Mutating a nanobody against a Salinibacter DUF2442 protein

The surface that the binder covers on our target, a DUF2442 domain-containing protein from Salinibacter, combines leucine-rich helical segments, strands bearing valine and methionine, and nearby loops. Much of it is hydrophobic, with a few charged side chains among the nonpolar ones.

Target sequence: MSQTKQRKPRLTRQMLEDELDRARIRRVNVTEDMLTLYLEDGRVVGMPTVWSPRLSKASEAERQNYDIIGHGAGLHWPDLDEHVSVRSILLGRQSAERASEAGTNER

Starting nanobody (VHH): QVQLQESGGGLVQAGGSLRLSCAASGNVTSDMLLGWYRQAPGKEREFVAGIREAPWILADSVKGRFTISRDNAKNTVYLQMNSLKPEDTAVYYCAALDLDTDESYWGQGTQVTVSS

A model of the two together, with the target as the first chain:
């Protein structure tokens, strides 16, 4: 027990990215409030839709009109010009998009 | 300079539940990925769950049984563990990764023991 606490391992972006790059989407559930990705290895990834202004303001028909792309690595909503990947959810694409796409009512 | 403090570990019977908390202090930003790793005796440390500002991810071994959440106002991350199994026995570590600098921070760990 004392040996397991003597040295803390280093977490790196590369180790996380390697884990996320193995992810492949099997099924998606999109609601007004939540985007949920069910991965082929059984993992589940969630993102509240408010994290994406385009998704949160979309009609139900637009939200449900998505394609699974990249052999399961991501999603594309053609009506919204919105892309989401397992990797981008956790690593920050949404932060950049929120900063650059603030005017959700301006289409 | 981030400090992480875990709490909530302990002994529980199989099928039971525990809630781990990780209080983060210091220069914590919304861009940091916060998460949980665990290490059982004789095994390598493994990922359990991660959360950034709002999005989250869970490891396959805990799907449907664990959830992760974050209270951004308190800079506290929670791991709700349900339907616990003896194989969940491990030291659980809170961790933070600054995605801009690759600096990482770790808590001291909290023991979770699940008896059969």
């Amino acid at each position: 027990m004392s040996q397991t606490k003597q040295r803390k391992p280093r977490l790196t972006r590369q180790m996380l990215e390697d884990e996320l790059d193995r992810a492949r989407i099997r099924r998606v559930n999109v609601t007004e409030d939540m985007l949920t990705l069910y991965l082929e290895d059984g993992r589940v990834v969630g993102m509240p839709t408010v994290w994406s202004p385009r998704l949160s303001k979309a009609s139900e028909a637009e939200r449900q009109n998505y394609d699974i792309i990249g052999h399961g690595a991501g999603l594309h909503w053609p009506d919204l010009d919105e892309h989401v990947s397992v990797r981008s959810i956790l690593l920050g694409r949404q932060s950049a998009e929120r900063a650059s796409e603030a005017g959700t009512n301006e289409r | 300079q981030v400090q992480l403090q875990e709490s909530g570990g302990g002994l529980v019977q199989a099928g039971g539940s525990l809630r781990l908390s990780c209080a983060a202090s210091g220069n914590v930003t919304s861009d940091m990925l916060l998460g949980w790793y665990r290490q059982a005796p004789g095994k390598e440390r493994e990922f359990v769950a991660g959360i950034r500002e709002a999005p989250w991810i869970l490891a396959d071994s805990v799907k449907g049984r664990f959830t992760i959440s974050r209270d951004n106002a308190k800079n506290t991350v929670y791991l709700q563990m349900n339907s616990l199994k003896p194989e969940d026995t491990a030291v659980y570590y809170c961790a933070a990764l600054d995605l801009d600098t690759d600096e990482s921070y770790w808590g001291q760990g909290t023991q979770v023991t699940v008896s059969s």

All structures and binding effects here are computed predictions, not experimental measurements. Residues are numbered sequentially along each chain, without an antibody numbering scheme. Every mutation is in the binder, whose recognition loops are CDR1, CDR2 and CDR3. Each mutant is built from and compared with the baseline, the best design so far. The starting design has no reliably modelled position on the target.

1. Would L99D, in CDR3, strengthen the binder's grip on the target? Result: No, the predicted grip weakens. A hydrophobic side chain becomes a short acid, but neither version can be placed reliably, so contacts cannot tell us why. The starting design remains the baseline.

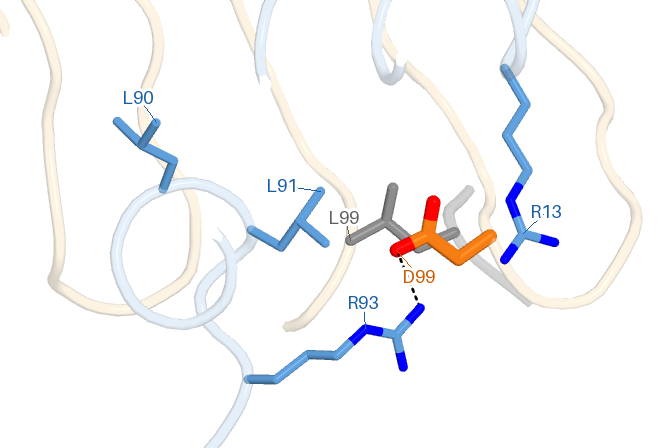
Binder mutation L99D, with the old side chain in gray, the new one in orange, and target R13, L90, L91 and R93 in blue. Throughout, dashed lines are the polar contacts of just the one model drawn; the text follows the consensus of the predictions, so the two can differ.

2. With P55D/D102Q, is binding enhanced? Result: No, predicted binding is diminished. CDR2 trades a rigid proline for an acid, while CDR3 trades an acid for a neutral amide. No dependable complex emerges to explain the loss, and both mutations are dropped.

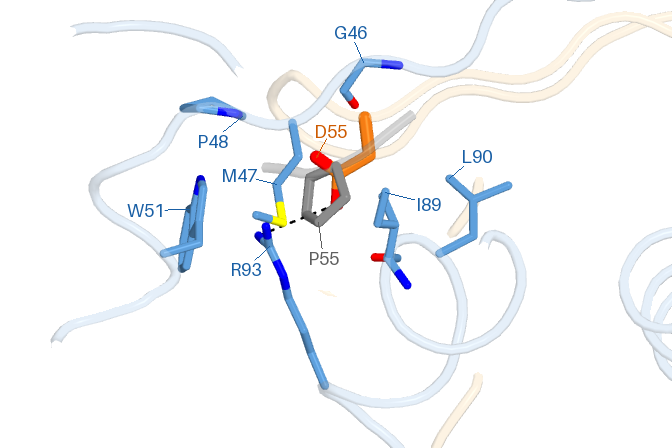
P55D with target G46, M47, P48, W51, I89 and L90.

3. Can you explain what I57T/L58K does to binding? Result: It is predicted to impair binding. Two adjacent hydrophobic residues in CDR2 give way to a polar threonine and a charged lysine. Their contacts are uncertain before and after, and the baseline stays.

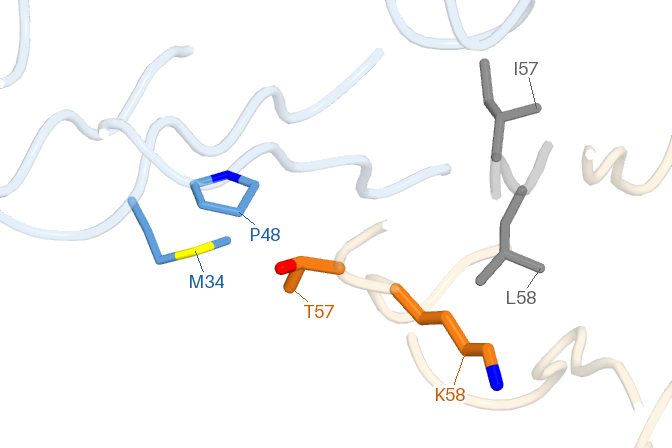
I57T/L58K with target M34 and P48, the old binder superimposed on the new pose.

4. What is your estimate: does P55Y/L58G improve, impair or maintain binding? Result: It likely impairs binding, according to the prediction. CDR2 gains a large aromatic ring at one position and a flexible glycine at another. The binder's placement is still unresolved, so the cause is too, and neither mutation is kept.

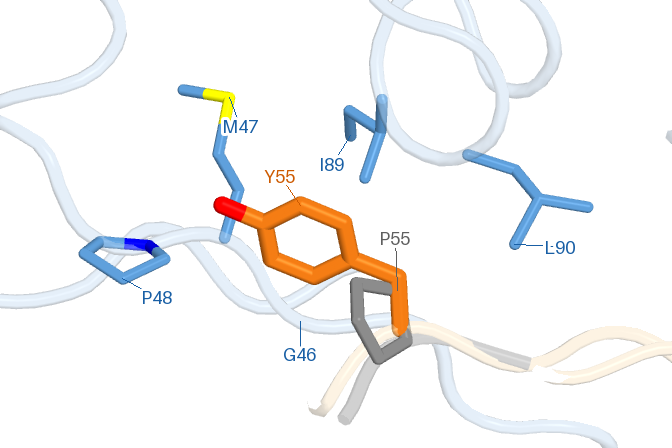
P55Y with target G46, M47, P48, I89 and L90, the old binder overlaid on the new pose.

5. Might you tell me whether W56R/D100E makes this a weaker or a stronger binder? Result: A weaker one, as modelled. An aromatic residue in CDR2 becomes positively charged, and an acid in CDR3 grows by one carbon. There are no trustworthy contacts to interpret, and we stay with the baseline.

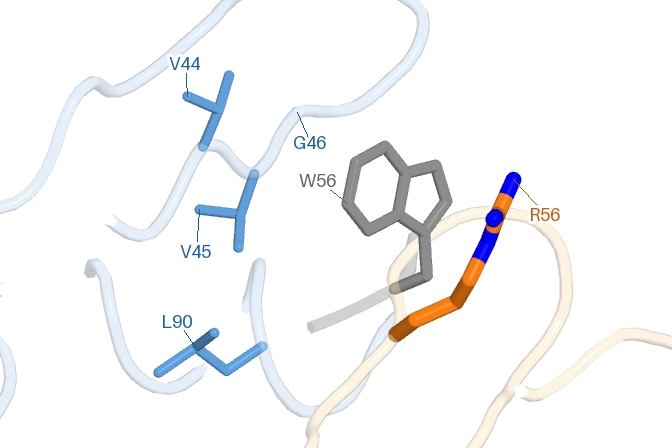
W56R with target V44, V45, G46 and L90.

6. How would P55L/S104L change the interaction with the target? Result: It would be expected to weaken it. Leucines in CDR2 and CDR3 add hydrophobic surface, yet the binder finds no well-defined seat on the target. The loss goes unexplained, and the pair is discarded.

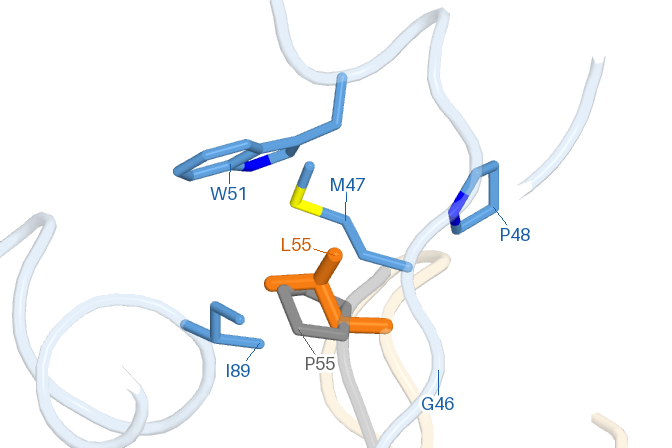
P55L with target G46, M47, P48, W51 and I89.

7. Would I57R strengthen the grip? Result: No, it weakens the computed grip, and the baseline stands. Together with mutant 3, this suggests that CDR2 position 57 prefers a nonpolar side chain, although neither mutant gives a structure firm enough to check the idea.

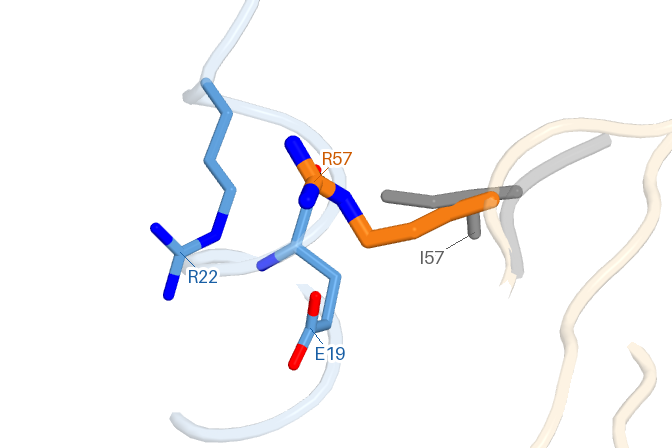
I57R with target E19 and R22, the old binder superimposed on the new pose.

8. With P55A/D102K, is binding enhanced? Result: Yes, predicted binding is enhanced, and this mutant becomes the baseline. The binder now takes up a definite position. A55 in CDR2 brushes target G46, M47, I89 and L90, while K102 in CDR3 grazes target R13. Replacing proline may let the CDR2 backbone settle against the target. Contacts do not explain any benefit from lysine, which carries the same charge as arginine. Because the mutations arrive together, neither can claim the gain.

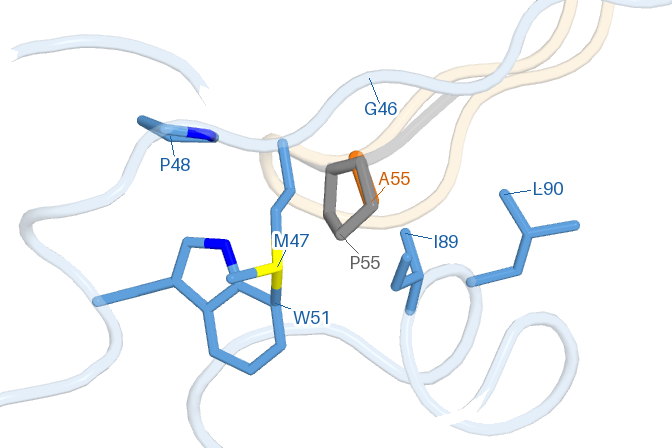
P55A with target G46, M47, P48, W51, I89 and L90.

9. Can you explain what L33Q/A54F does to binding? Result: It greatly impairs predicted binding. In the baseline, L33 in CDR1 rests against target L16, and A54 in CDR2 against target P48. The mutant can no longer be placed reliably. Glutamine may be too polar for its leucine partner, phenylalanine may be too large for alanine's space, or both. We keep neither.

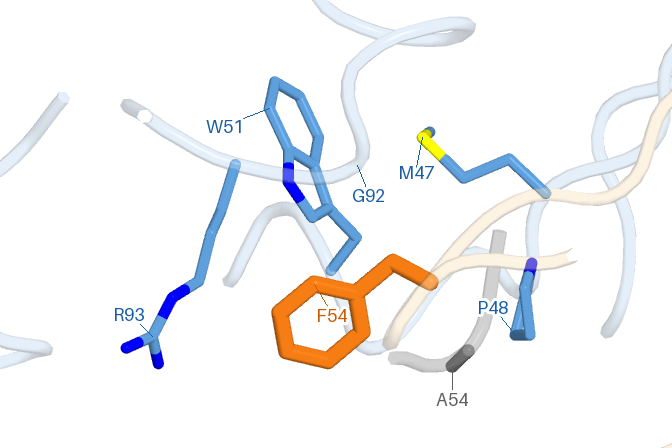
A54F with target M47, P48, W51, G92 and R93.

10. Would you estimate that R52H/W56F improves, impairs or maintains binding? Result: A large improvement is predicted, and both CDR2 mutations enter the baseline. Like arginine, H52 lies against target L90 and hydrogen-bonds to its backbone, but it also reaches target L91. F56 keeps tryptophan's packing and backbone-to-backbone hydrogen bond with target G46, while exchanging target V44 and V45 for M34. A compact, mostly neutral histidine may suit two leucines better than a long, charged arginine does, though this pair does not separate the two effects.

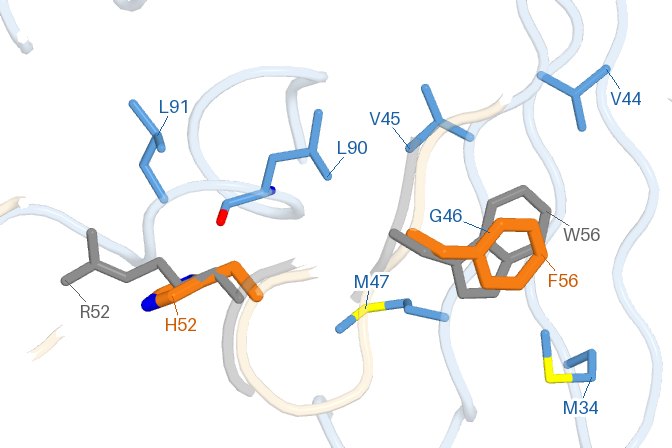
R52H/W56F with target M34, V44, V45, G46, L90 and L91.

11. Could you tell me whether F56L/L58M makes the binder weaker or stronger? Result: Far weaker, by prediction. In the baseline, F56 contacts target M34 and G46, and the backbones of F56 and L58 hydrogen-bond to those of target G46 and V44, much as paired strands do. The mutant loses any dependable placement. Perhaps this pairing needs support from a ring at 56 or from leucine's shape at 58. The baseline is unchanged.

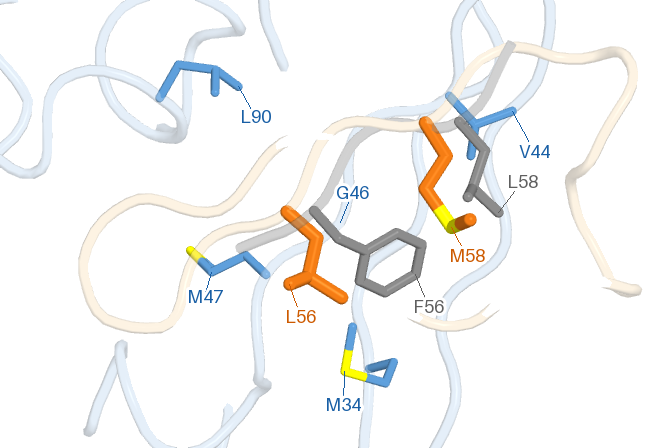
F56L/L58M with target M34, V44, G46, M47 and L90.

12. How would L58Y/L99V change the interaction? Result: It would greatly weaken the modelled interaction. Y58 preserves the backbone bond with target V44. The shorter V99 still meets target L91, but loses both the packing and the backbone hydrogen bond that L99 makes with target R13. Elsewhere, binder F56 gains contact with target V45, binder I57 loses target R43, and binder K102 comes near the similarly charged target R87. A loosened CDR3 is a plausible cause, but the tyrosine may contribute too. Both are dropped.

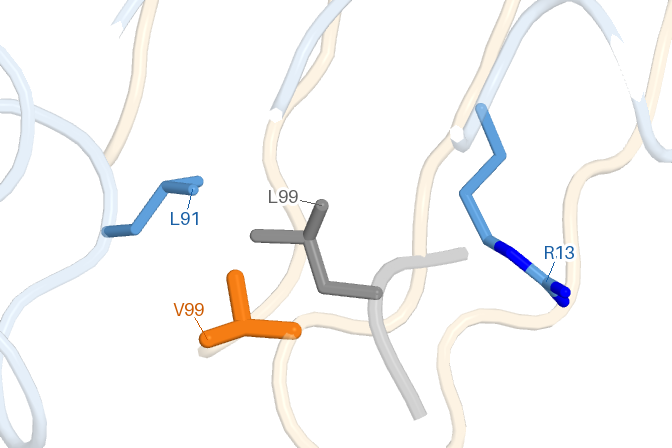
L99V with target R13 and L91.

13. Would A55V strengthen the binder's hold? Result: No, the predicted hold weakens sharply, and alanine stays. In the current baseline, A55 nestles against target M47, I89 and L90. With valine, no reliable complex forms in the model. The site is hydrophobic but probably too tight for a branched side chain. That reading also fits the aspartate, tyrosine and leucine tried here, though each came with a second mutation.

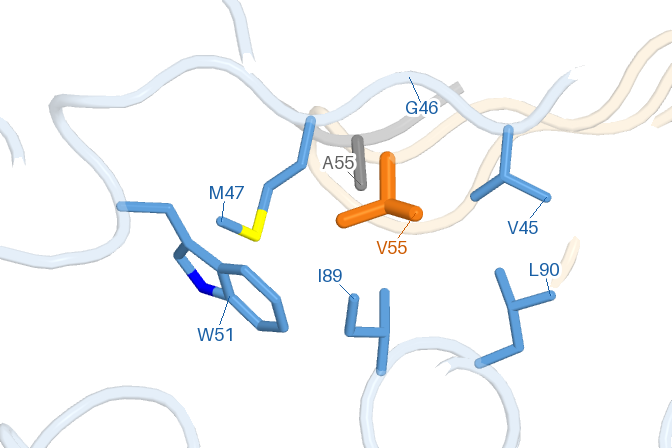
A55V with target V45, G46, M47, W51, I89 and L90.

14. With L33Y, is binding enhanced? Result: Yes, computed binding is greatly enhanced, giving a new baseline. Leucine in CDR1 contacts only target L16, whereas tyrosine spans target L16 and L91. Its broad ring probably fills space between these hydrophobic side chains. Contacts also appear farther away: framework R45 of the binder meets target P9, and binder S104 lies against target L11 and hydrogen-bonds to its backbone.

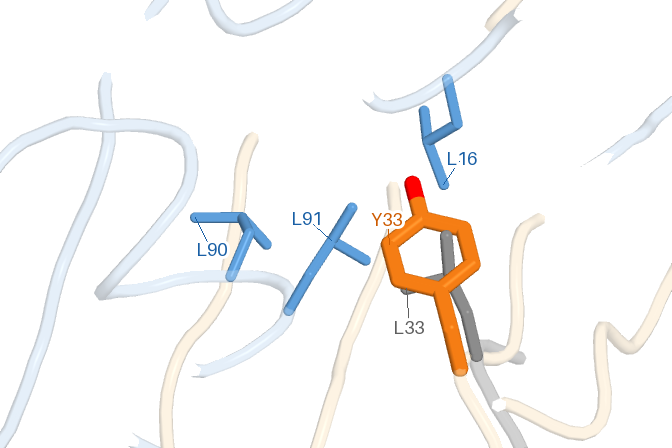
L33Y with target L16, L90 and L91.

15. Can you explain what E53R does to binding? Result: It leaves predicted binding about unchanged. E53 in CDR2 only skims target W51, and R53 makes no consistent target contact. The position seems peripheral enough to tolerate a reversal of charge. The baseline keeps its glutamate.

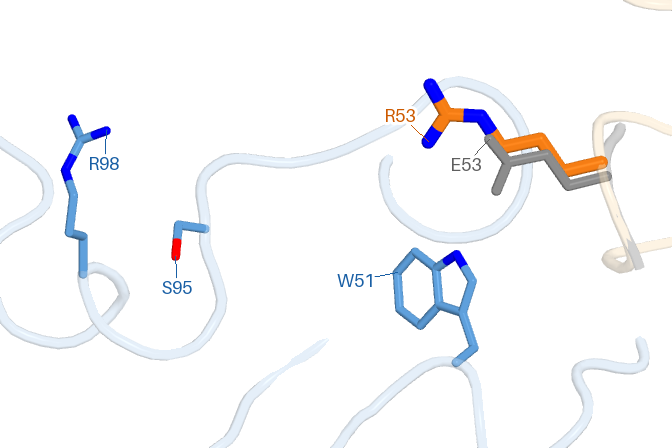
E53R with target W51, S95 and R98.

16. What is your estimate for F56W/T101L: does it improve, impair or maintain binding? Result: It likely maintains binding, as modelled. W56 retains phenylalanine's contacts with target M34 and G46, including the backbone bond, and adds target V44 and V45. Position 101 in CDR3 has no lasting target contact in either form. Extra contacts bring no clear gain, so the baseline stands. The tolerance for tryptophan hints that R52H matters more in mutant 10, without proving it.

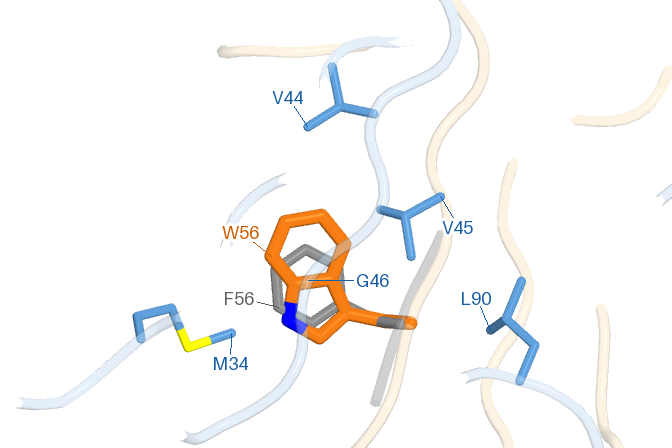
F56W with target M34, V44, V45, G46 and L90.

The best design overall is mutant 14, which carries L33Y/R52H/P55A/W56F/D102K. It has a confidently modelled interface and is predicted to bind far better than the starting design.

Final sequence: QVQLQESGGGLVQAGGSLRLSCAASGNVTSDMYLGWYRQAPGKEREFVAGIHEAAFILADSVKGRFTISRDNAKNTVYLQMNSLKPEDTAVYYCAALDLDTKESYWGQGTQVTVSS

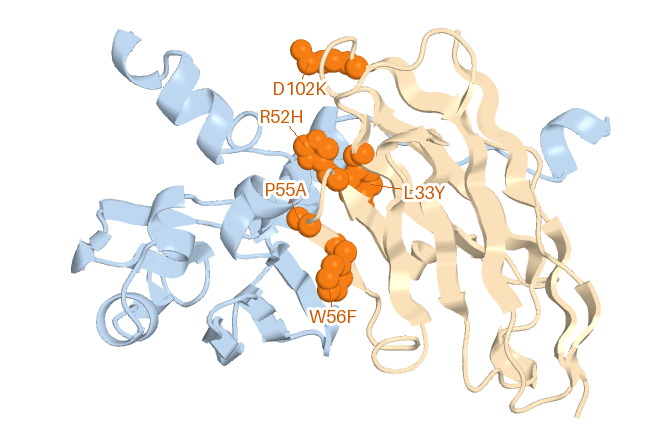
The whole final complex, with the target in pale blue, the binder in pale orange, and side chains that differ from the start as orange spheres.

So what does this target want from a binder? The predictions favor a CDR2 that runs along a target strand, with backbone hydrogen bonds from binder positions 56 and 58 to target G46 and V44. They favor an aromatic ring at 56, leucine at 58, and a nonpolar I57 against target R43, V45 and L90. Small alanines at 54 and 55 suit target P48 and I89, while binder H52 and Y33 together cover target L90, L91 and L16 with rings.

In CDR3, the favored design holds target R13 with L97, L99 and K102, and bonds to the backbone of target L11 through S104. The binder's framework contributes as well, with R45 and W106 at target P9, and D60 and K63 at target G42. Binder positions 53 and 101 appear tolerant.

The predictions argue most directly against valine's extra bulk at binder position 55, arginine at 57 and aspartate at 99. Less directly, because the evidence comes from paired mutations, they warn against glutamine at 33, a large side chain at 54, losing the ring at 56, replacing L58 and shortening L99.